# Shaping a nanobody against an anaerobic ribonucleotide reductase activator

The target is the anaerobic ribonucleoside-triphosphate reductase-activating protein from Bacteroidales: MEESIIRVIDIVPGTSVDGPGLRTSIYVAGCRHRCAGCHNPQTWDFSQGVEMTVSDIMEVIEENGFNVTLTGGDPLYSLPAITPLVIAVAKAGYTIWLYTGFTYSRLLELPGIEKILPYIEAIVDGPFEADKRDASLHFRGSSNQRIIDVKKSLASGEVVTFEY

The starting binder is a nanobody (VHH) of 121 residues: QVQLVESGGGLVQAGGSLRLSCAASGYTSGIFGNGWFRQAPGKEREGVAAMMRYLGTPLYADSVKGRFTISRDKGKNTVYLQMDSLKPEDTATYYCAALEAGPGGIEVDQWGQGTQVTVSS

Predicted structure:
């Protein structure tokens, strides 16, 4: 079996803006959401970034020792590629936050999403919207975004959010 | 707060070269990368090139890949954009940017004032 390859813009140790505590934040390349105010065009193009195996990425995570955030462009545009990574991270005992421009109702329709949802603690859903930008928000860039409690949302069948 | 000052713009014939410089002052450990953006009249500002802090791999827009090179002077807090094989469609105001980690992605922390590049045919 060939190991999955993920295109990574950067892996930032010890971020504090994209989840509770310090996180190892993995910036996955690629995003097809043409958000107003999005200033990182490299994340719109899946041909960019460094090709890394799941093993390469796990080595960095284990060295840093922090819980994990998947962000960057939009990790869900690489859902098949990131699925083995999500599973490996969770099995290693780290919590996972995931940022996406998809709303929760739309991401539930993505083929294969069910394979990762049980392993994700929180999804911050929705595109960044510059006219709704609010610097006082914790872990969100604009007020339209939500911090979805994935476990409770799956259990109830309704959207349940974290309070931050 | 970081402050950015661009230089090196000008008028050049198609096929020519220019090197843009961006001098940073007040640089902090919170800056996770540097980028170059450009804006032509009537168009949206678009990313041209970026260099991120930890993996360090340069990133380029498809329209400039192979022609432009981003680099950093380790000793002077200066970022460069070497622009070769310039085309009239590269005509724009070029902005340096300091990039930070934000919730949900990479954000521009600070813009430079811009420097004009005009490529004549």
């Amino acid at each position: 079996m060939e190991e999955s390859i993920i295109r990574v813009i950067d892996i930032v140790p010890g971020t504090s803006v994209d989840g509770p505590g310090l996180r190892t934040s993995i910036y996955v390349a690629g995003c097809r959401h043409r958000c107003a105010g999005c200033h990182n065009p490299q994340t719109w193009d899946f041909s960019q970034g460094v090709e890394m195996t799941v093993s390469d990425i796990m080595e960095v995570i284990e060295e840093n020792g922090f819980n994990v955030t998947l962000t960057g462009g939009d990790p869900l545009y690489s859902l098949p590629a990131i699925t083995p990574l999500v599973i490996a991270v969770a099995k290693a005992g780290y919590t996972i936050w995931l940022y996406t421009g998809f709303t929760y109702s739309r991401l539930l329709e993505l083929p294969g999403i069910e394979k990762i949802l049980p392993y994700i603690e929180a999804i911050v859903d929705g595109p960044f919207e510059a006219d709704k930008r609010d610097a006082s928000l914790h872990f969100r860039g604009s007020s339209n975004q939500r911090i979805i409690d994935v476990k409770k949302s799956l259990a109830s069948g309704e959207v349940v959010t974290f309070e931050y | 707060q970081v402050q950015l000052v661009e230089s090196g713009g000008g008028l050049v014939q198609a096929g020519g070269s220019l090197r843009l410089s961006c001098a940073a002052s007040g640089y902090t450990s919170g800056i996770f990368g540097n980028g170059w953006f450009r804006q032509a009249p009537g168009k949206e500002r678009e990313g041209v090139a970026a260099m991120m802090r930890y993996l360090g791999t340069p990133l380029y827009a498809d329209s400039v890949k192979g022609r432009f090179t981003i680099s950093r002077d380790k000793g002077k807090n200066t970022v460069y954009l070497q622009m070769d094989s310039l085309k009239p469609e590269d005509t724009a105001t070029y902005y340096c940017a300091a990039l930070e980690a934000g919730p949900g992605g990479i954000e521009v922390d600070q813009w430079g004032q811009g420097t004009q590049v005009t490529v004549s045919s």

The site spans a target strand from V8 to P13, the nearby Y27 and V50, a loop from H39 to G49, and a patch around F139 and R140. At the outset, the nanobody's CDR2 lies against the strand, hydrogen bonding to target D10 through its backbone, while CDR3 reaches target Y27, T71, F139 and R140. Numbering is sequential along each chain and follows no antibody scheme.

All structures and binding effects here are computed, and none has been checked by experiment. Each variant is built on and compared with the best design so far, called the parent sequence.

## CDR2 and its neighbors along the target strand

M52A+G105R is predicted to be advantageous. In CDR2, the small A52 keeps methionine's contact with target D10 and adds I9, while binder T57 gains a hydrogen bond to the I9 backbone. In CDR3, R105 trades glycine's backbone hydrogen bond to target T71 for packing against F128. A closer fit to the strand or arginine's long reach could be responsible, and both changes enter the parent sequence.

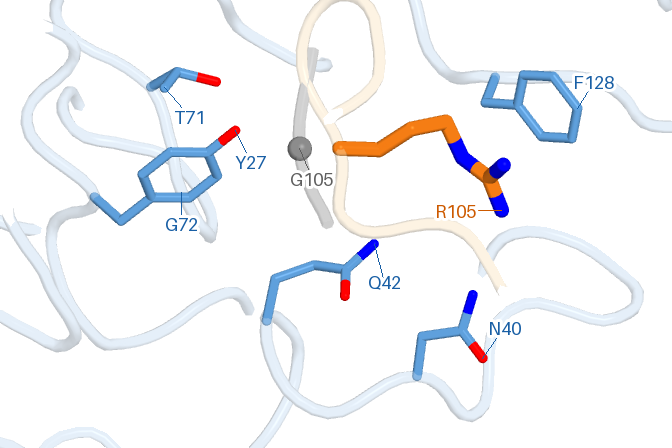
G105R beside target T71 and F128, with the old side chain in gray, the new one in orange and target residues in blue. The close-ups each come from a single predicted structure, whose polar contacts are dashed; the text goes by what most predictions agree on, which may be fewer bonds.

Y54F is predicted to be tolerated, with no clear gain, so the parent keeps tyrosine. Either ring lies against target D10, V12 and P13, and the backbone hydrogen bond to D10 persists. The hydroxyl appears dispensable at this CDR2 position.

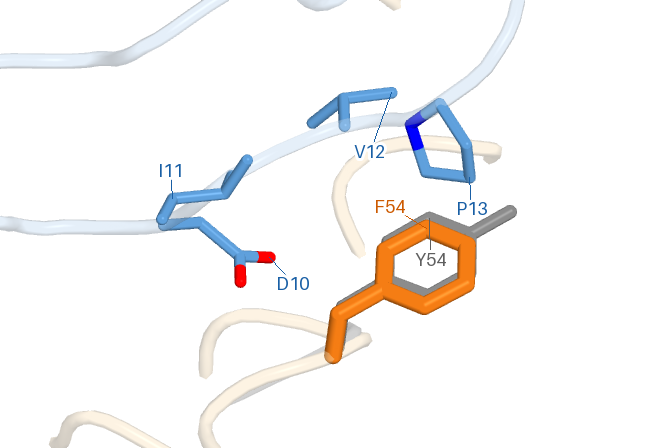
Y54F with target D10, I11, V12 and P13.

F32A+A52G+P58E is about level with the parent by the score and is not adopted. Removing the CDR1 ring at 32 gives up packing against target I9, D10 and Y27, G52 only grazes D10, and position 58 stays at the fringe of target Q48. New contacts elsewhere, including a backbone hydrogen bond from binder G104 to target D18, may offset the losses.

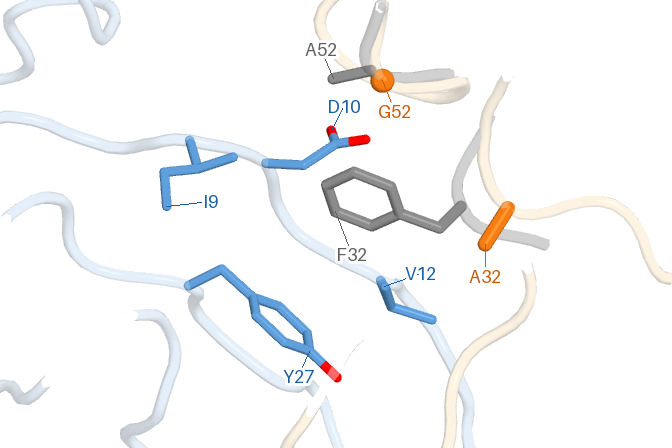
F32A+A52G with target I9, D10, V12 and Y27.

L59Y+P103D+G104E is predicted to be severely damaging. The nanobody shifts, and CDR2 residue 59 keeps target W44 but exchanges I9 and Q48 for F46 and G49. In CDR3, D103 loses proline's packing against target F139 and R140, and E104 finds little to touch. Carboxylates are costly to bring into an interface without partners, though the larger ring at 59 could also be responsible.

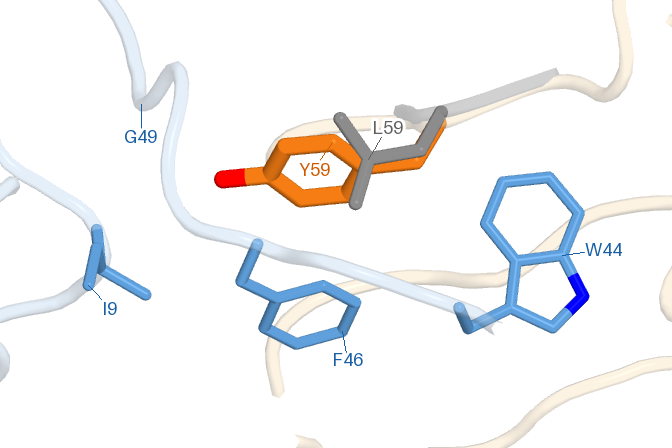
L59Y with target I9, W44, F46 and G49, the old binder overlaid on the new pose.

A50R+L55V, both in CDR2, is inferior by the score. Where alanine only brushed target W44, R50 forms a hydrogen bond to target N40. V55 retains its backbone bond to target D10 but packs against I11 in place of V8 and D10. The shorter side chain may cover the strand less well, or arginine may be awkward to accommodate despite its new bond.

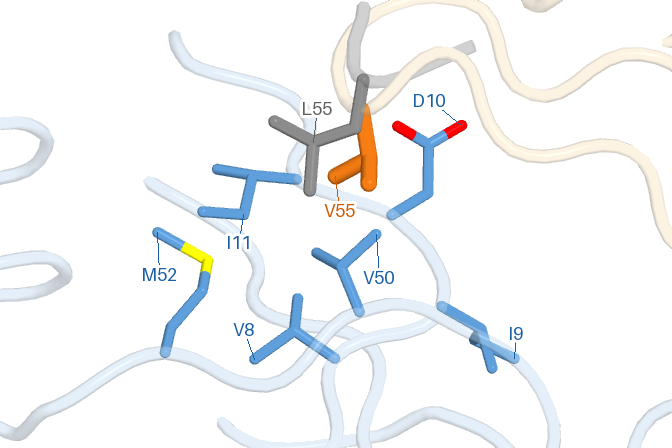
L55V among target V8, D10, I11 and V50.

I31L, in CDR1, is predicted to be tolerated and leaves the parent as it is. Leucine largely lets go of target V12, which isoleucine packed against, suggesting that this hydrophobic contact contributes little.

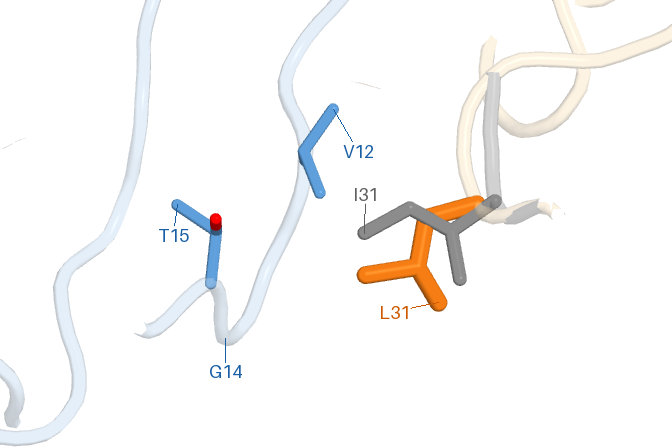
I31L near target V12, G14 and T15.

Y54D is predicted to destabilize the complex strongly. The backbone hydrogen bond to target D10 survives, but the ring's packing over D10, V12 and P13 disappears, and a negative charge now sits beside the D10 carboxylate. Binder L55 also loses target V8. Lost nonpolar coverage and charge repulsion probably both contribute.

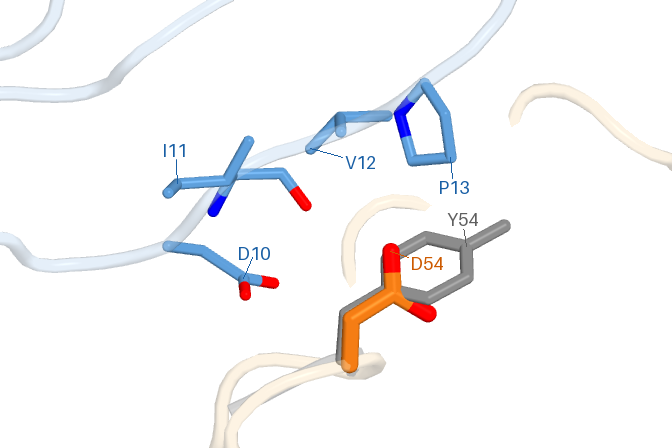
Y54D next to target D10, V12 and P13.

## CDR3 and the flanks of CDR2

Y54T+P103Q+I106P is far inferior by the score. T54 packs against target I11 and hydrogen bonds to its backbone, but leaves the surface the ring covered. Q103 touches target G141 in place of F139 and R140, and P106 gives up isoleucine's contact with target Y27. The new hydrogen bonds in this variant apparently cannot repay the lost packing, although no single change can be blamed.

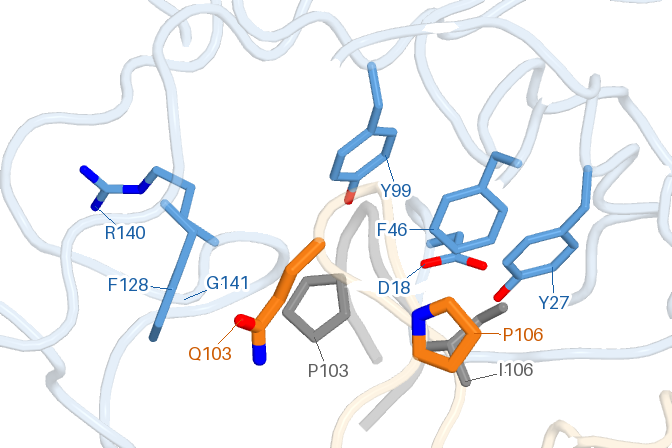
P103Q+I106P with target Y27, F46, R140 and G141.

T57S is predicted to be tolerated, and the parent retains threonine. Serine's hydroxyl preserves the hydrogen bond to the target I9 backbone, while packing against target G49 and V50 goes with the methyl group. That packing seems to be a minor part of this CDR2 residue's role.

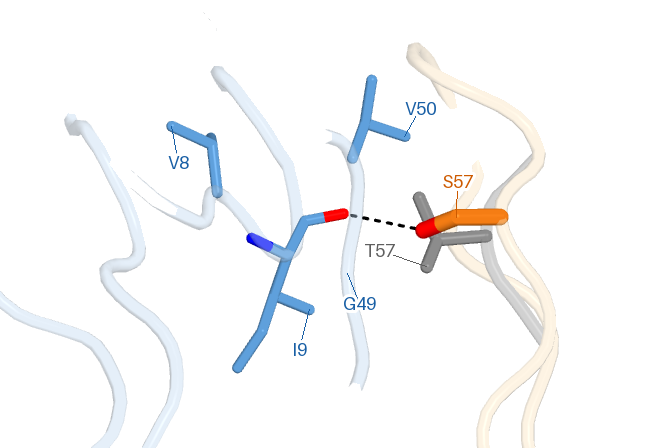
T57S with target V8, I9, G49 and V50.

For Y54F+L59M+G104Y, the prediction is a strongly destabilized complex. F54 and M59 keep their predecessors' partners, whereas Y104 presses against target G101 and F128, where glycine had made only glancing contacts around target T71 and Y99. Since Y54F alone is tolerated, suspicion falls on the other changes. CDR3 may need glycine's small size or backbone freedom, though a cost from methionine cannot be excluded.

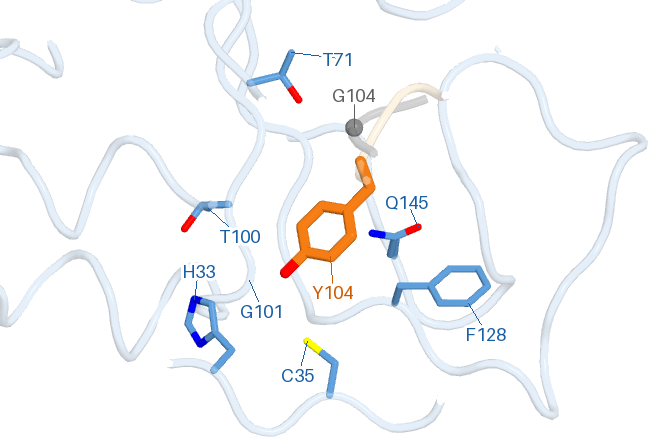
G104Y among target T71, T100, G101 and F128.

P103G+I106F is predicted to be damaging. F106 still meets target Y27, but G103 no longer packs against target F139 and R140, and binder I31, F32 and L55 lose contacts along the strand. Replacing proline with glycine removes both surface and rigidity, a plausible cost that cannot be separated here from the extra bulk at 106.

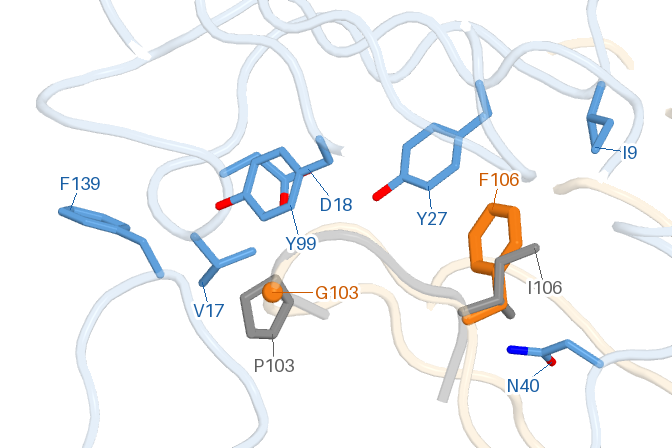
P103G+I106F with target V17, D18, Y27, Y99 and F139.

## Around the target's H39 to G49 loop and back along the strand

F32G+P58S+L59D comes out inferior by the score. G32 has no lasting contact with the target, and S58 remains peripheral. D59 keeps target Q48 but loses I9 and W44, while binder Y60 loses its backbone hydrogen bond to Q48. Aspartate is probably a poor substitute for leucine between those nonpolar side chains, and the missing ring at 32 may add to the cost.

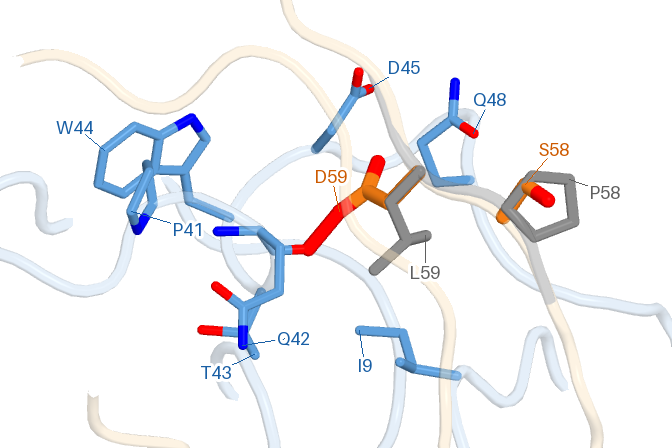
L59D+P58S near target I9, W44, D45 and Q48.

P58E alone is predicted to stabilize the complex and joins the parent sequence. Glutamate, like proline, scarcely reaches target Q48, so its own contacts do not explain the gain. Elsewhere, framework F37 packs against target P41, and the backbone of framework G47 hydrogen bonds to target P41 and T43, while binder F32 releases target I9 and D10.

Replacing proline may let the framework settle against the target loop. The same change brought no gain alongside F32A+A52G, so its benefit appears to depend on the surrounding sequence.

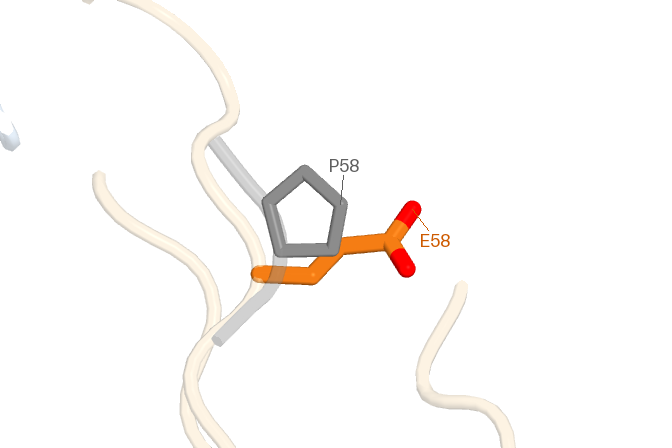
P58E, with no target residue near enough to be drawn.

I31V+F32Q+L55G is predicted to be highly damaging. The nanobody cannot be placed reliably on the target, so its new contacts are unknown. In the parent, I31 touches target V12, F32 touches Y27, and L55 covers V8, D10 and V50. Stripping away leucine's broad contact is a reasonable but unproven explanation.

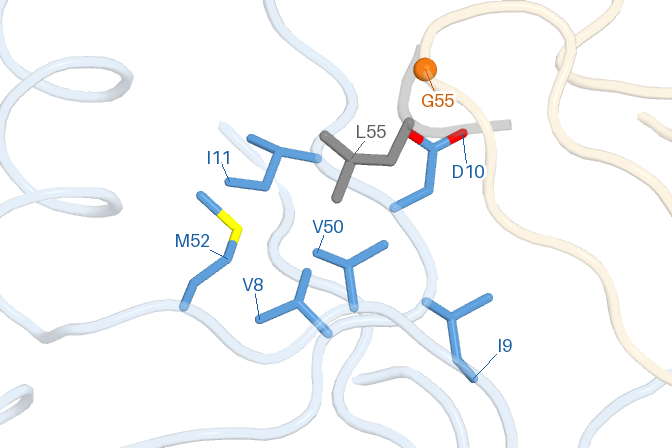
L55G with target V8, D10, V50 and M52.

S29F+Y54F+A101P is superior by the score, and all three changes are carried forward. Their own contacts offer little explanation: CDR1 residue 29 has no persistent partner before or after, F54 covers the same surface as tyrosine, and CDR3 residue 101 still rests on target T15. Binder F37 and I106 do gain packing against target Q42, as does L59 against Q48. Proline might steady CDR3 in a useful shape, but its effect is not isolated.

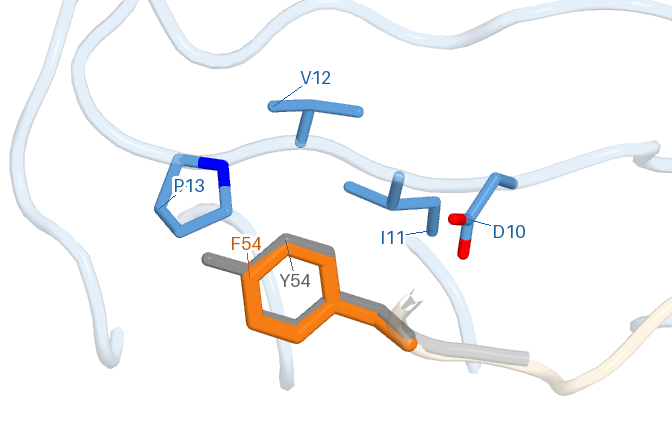
Y54F against target D10, I11, V12 and P13.

## The CDR3 tip, CDR1 and the framework face

F54L+G104R is predicted to destabilize the complex greatly. L54 keeps the backbone hydrogen bond to target D10 but packs against I11 in place of D10, V12 and P13. R104 leans on target Y99, which glycine hardly reached, and binder F37 loses target P41. The result fits a preference for a ring at 54, for glycine at 104, or for both.

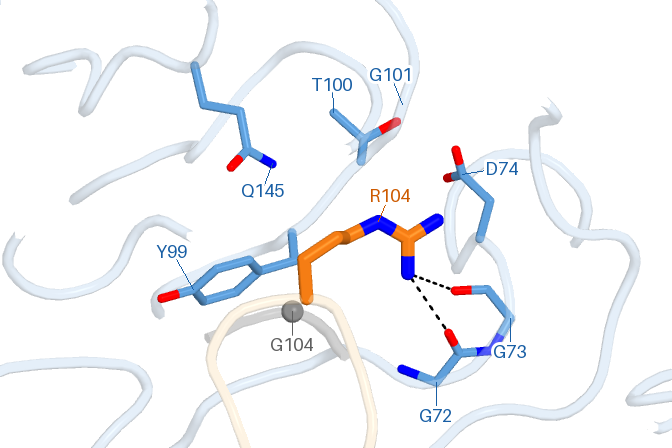
G104R among target G72, D74, Y99 and G101.

G35F, in CDR1, is far inferior to the parent by the score. Glycine only skirted target W44, whereas the new ring packs against both P41 and W44. At the same time, framework F37 loses target P41, Q42 and W44. The added ring seems to displace a neighbor that already fits this surface.

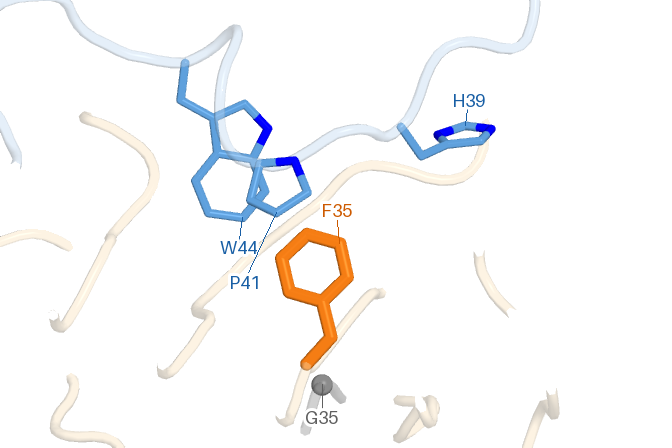
G35F beside target H39, P41 and W44.

F32R is predicted to be damaging. Arginine gives up the ring's contact with target Y27 and finds no stable replacement. Binder G47 also loses its hydrogen bonds to target P41 and T43, and F37 loses Q42. Because a variant containing F32A was tolerated, this disturbance of the framework or the unpaired charge may matter more than the missing ring.

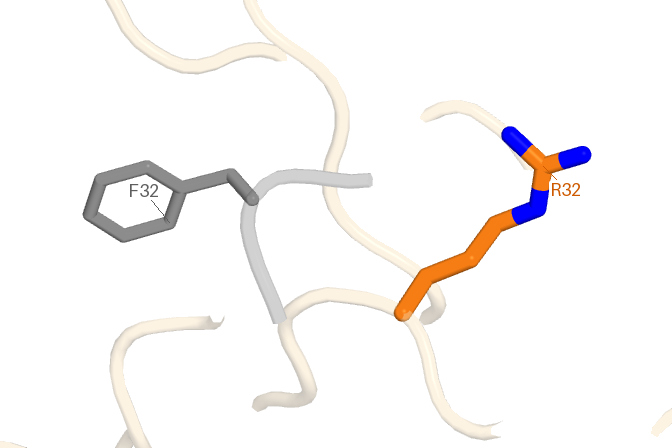
F32R, with the old binder overlaid on the new pose and no target residue near enough to be drawn.

## The assembled interface

The best design overall is the parent produced by S29F+Y54F+A101P. Relative to the start it carries S29F+M52A+Y54F+P58E+A101P+G105R. It is far superior by the score, and its interface is modeled with confidence.

Its sequence is: QVQLVESGGGLVQAGGSLRLSCAASGYTFGIFGNGWFRQAPGKEREGVAAMARFLGTELYADSVKGRFTISRDKGKNTVYLQMDSLKPEDTATYYCAALEPGPGRIEVDQWGQGTQVTVSS

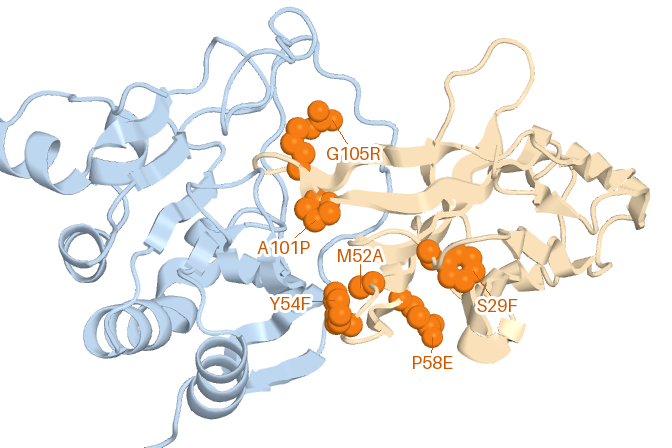
The whole final complex, with the target in pale blue, the binder in pale orange and side chains that differ from the start as orange spheres.

Along the target strand, the predictions favor a CDR2 that hydrogen bonds to D10 through the backbone of binder residues 53 to 55 and covers the surrounding nonpolar surface. Position 54 has the clearest preference, for phenylalanine or tyrosine over target V12 and P13. Leucine at 55 spans target V8 and V50, alanine fits at 52, and either threonine or serine at 57 can bond to the target I9 backbone.

At the target's H39 to G49 loop, the models favor a close approach by the framework. Binder F37 lies against target P41, Q42 and W44, the G47 backbone supplies hydrogen bonds, and K65 forms a salt bridge with target D45. Glycine at 35 appears to leave room for this arrangement, glutamate at 58 seems to help indirectly, and leucine at 59 bridges target I9 and W44.

In CDR3, the favored pattern is P101 on target T15, P103 on F139 and R140, glycine at 104, R105 on F128, and I106 on Q42 and F46. These preferences are less certain individually, since every CDR3 change came with others.

The predictions argue against aspartate at 54, a bulky ring at 35 and arginine at 32. More tentatively, they disfavor shortening L55, replacing L59 or P103, and putting a large side chain at 104. On this target, a new contact often fails to pay for the existing packing it disturbs.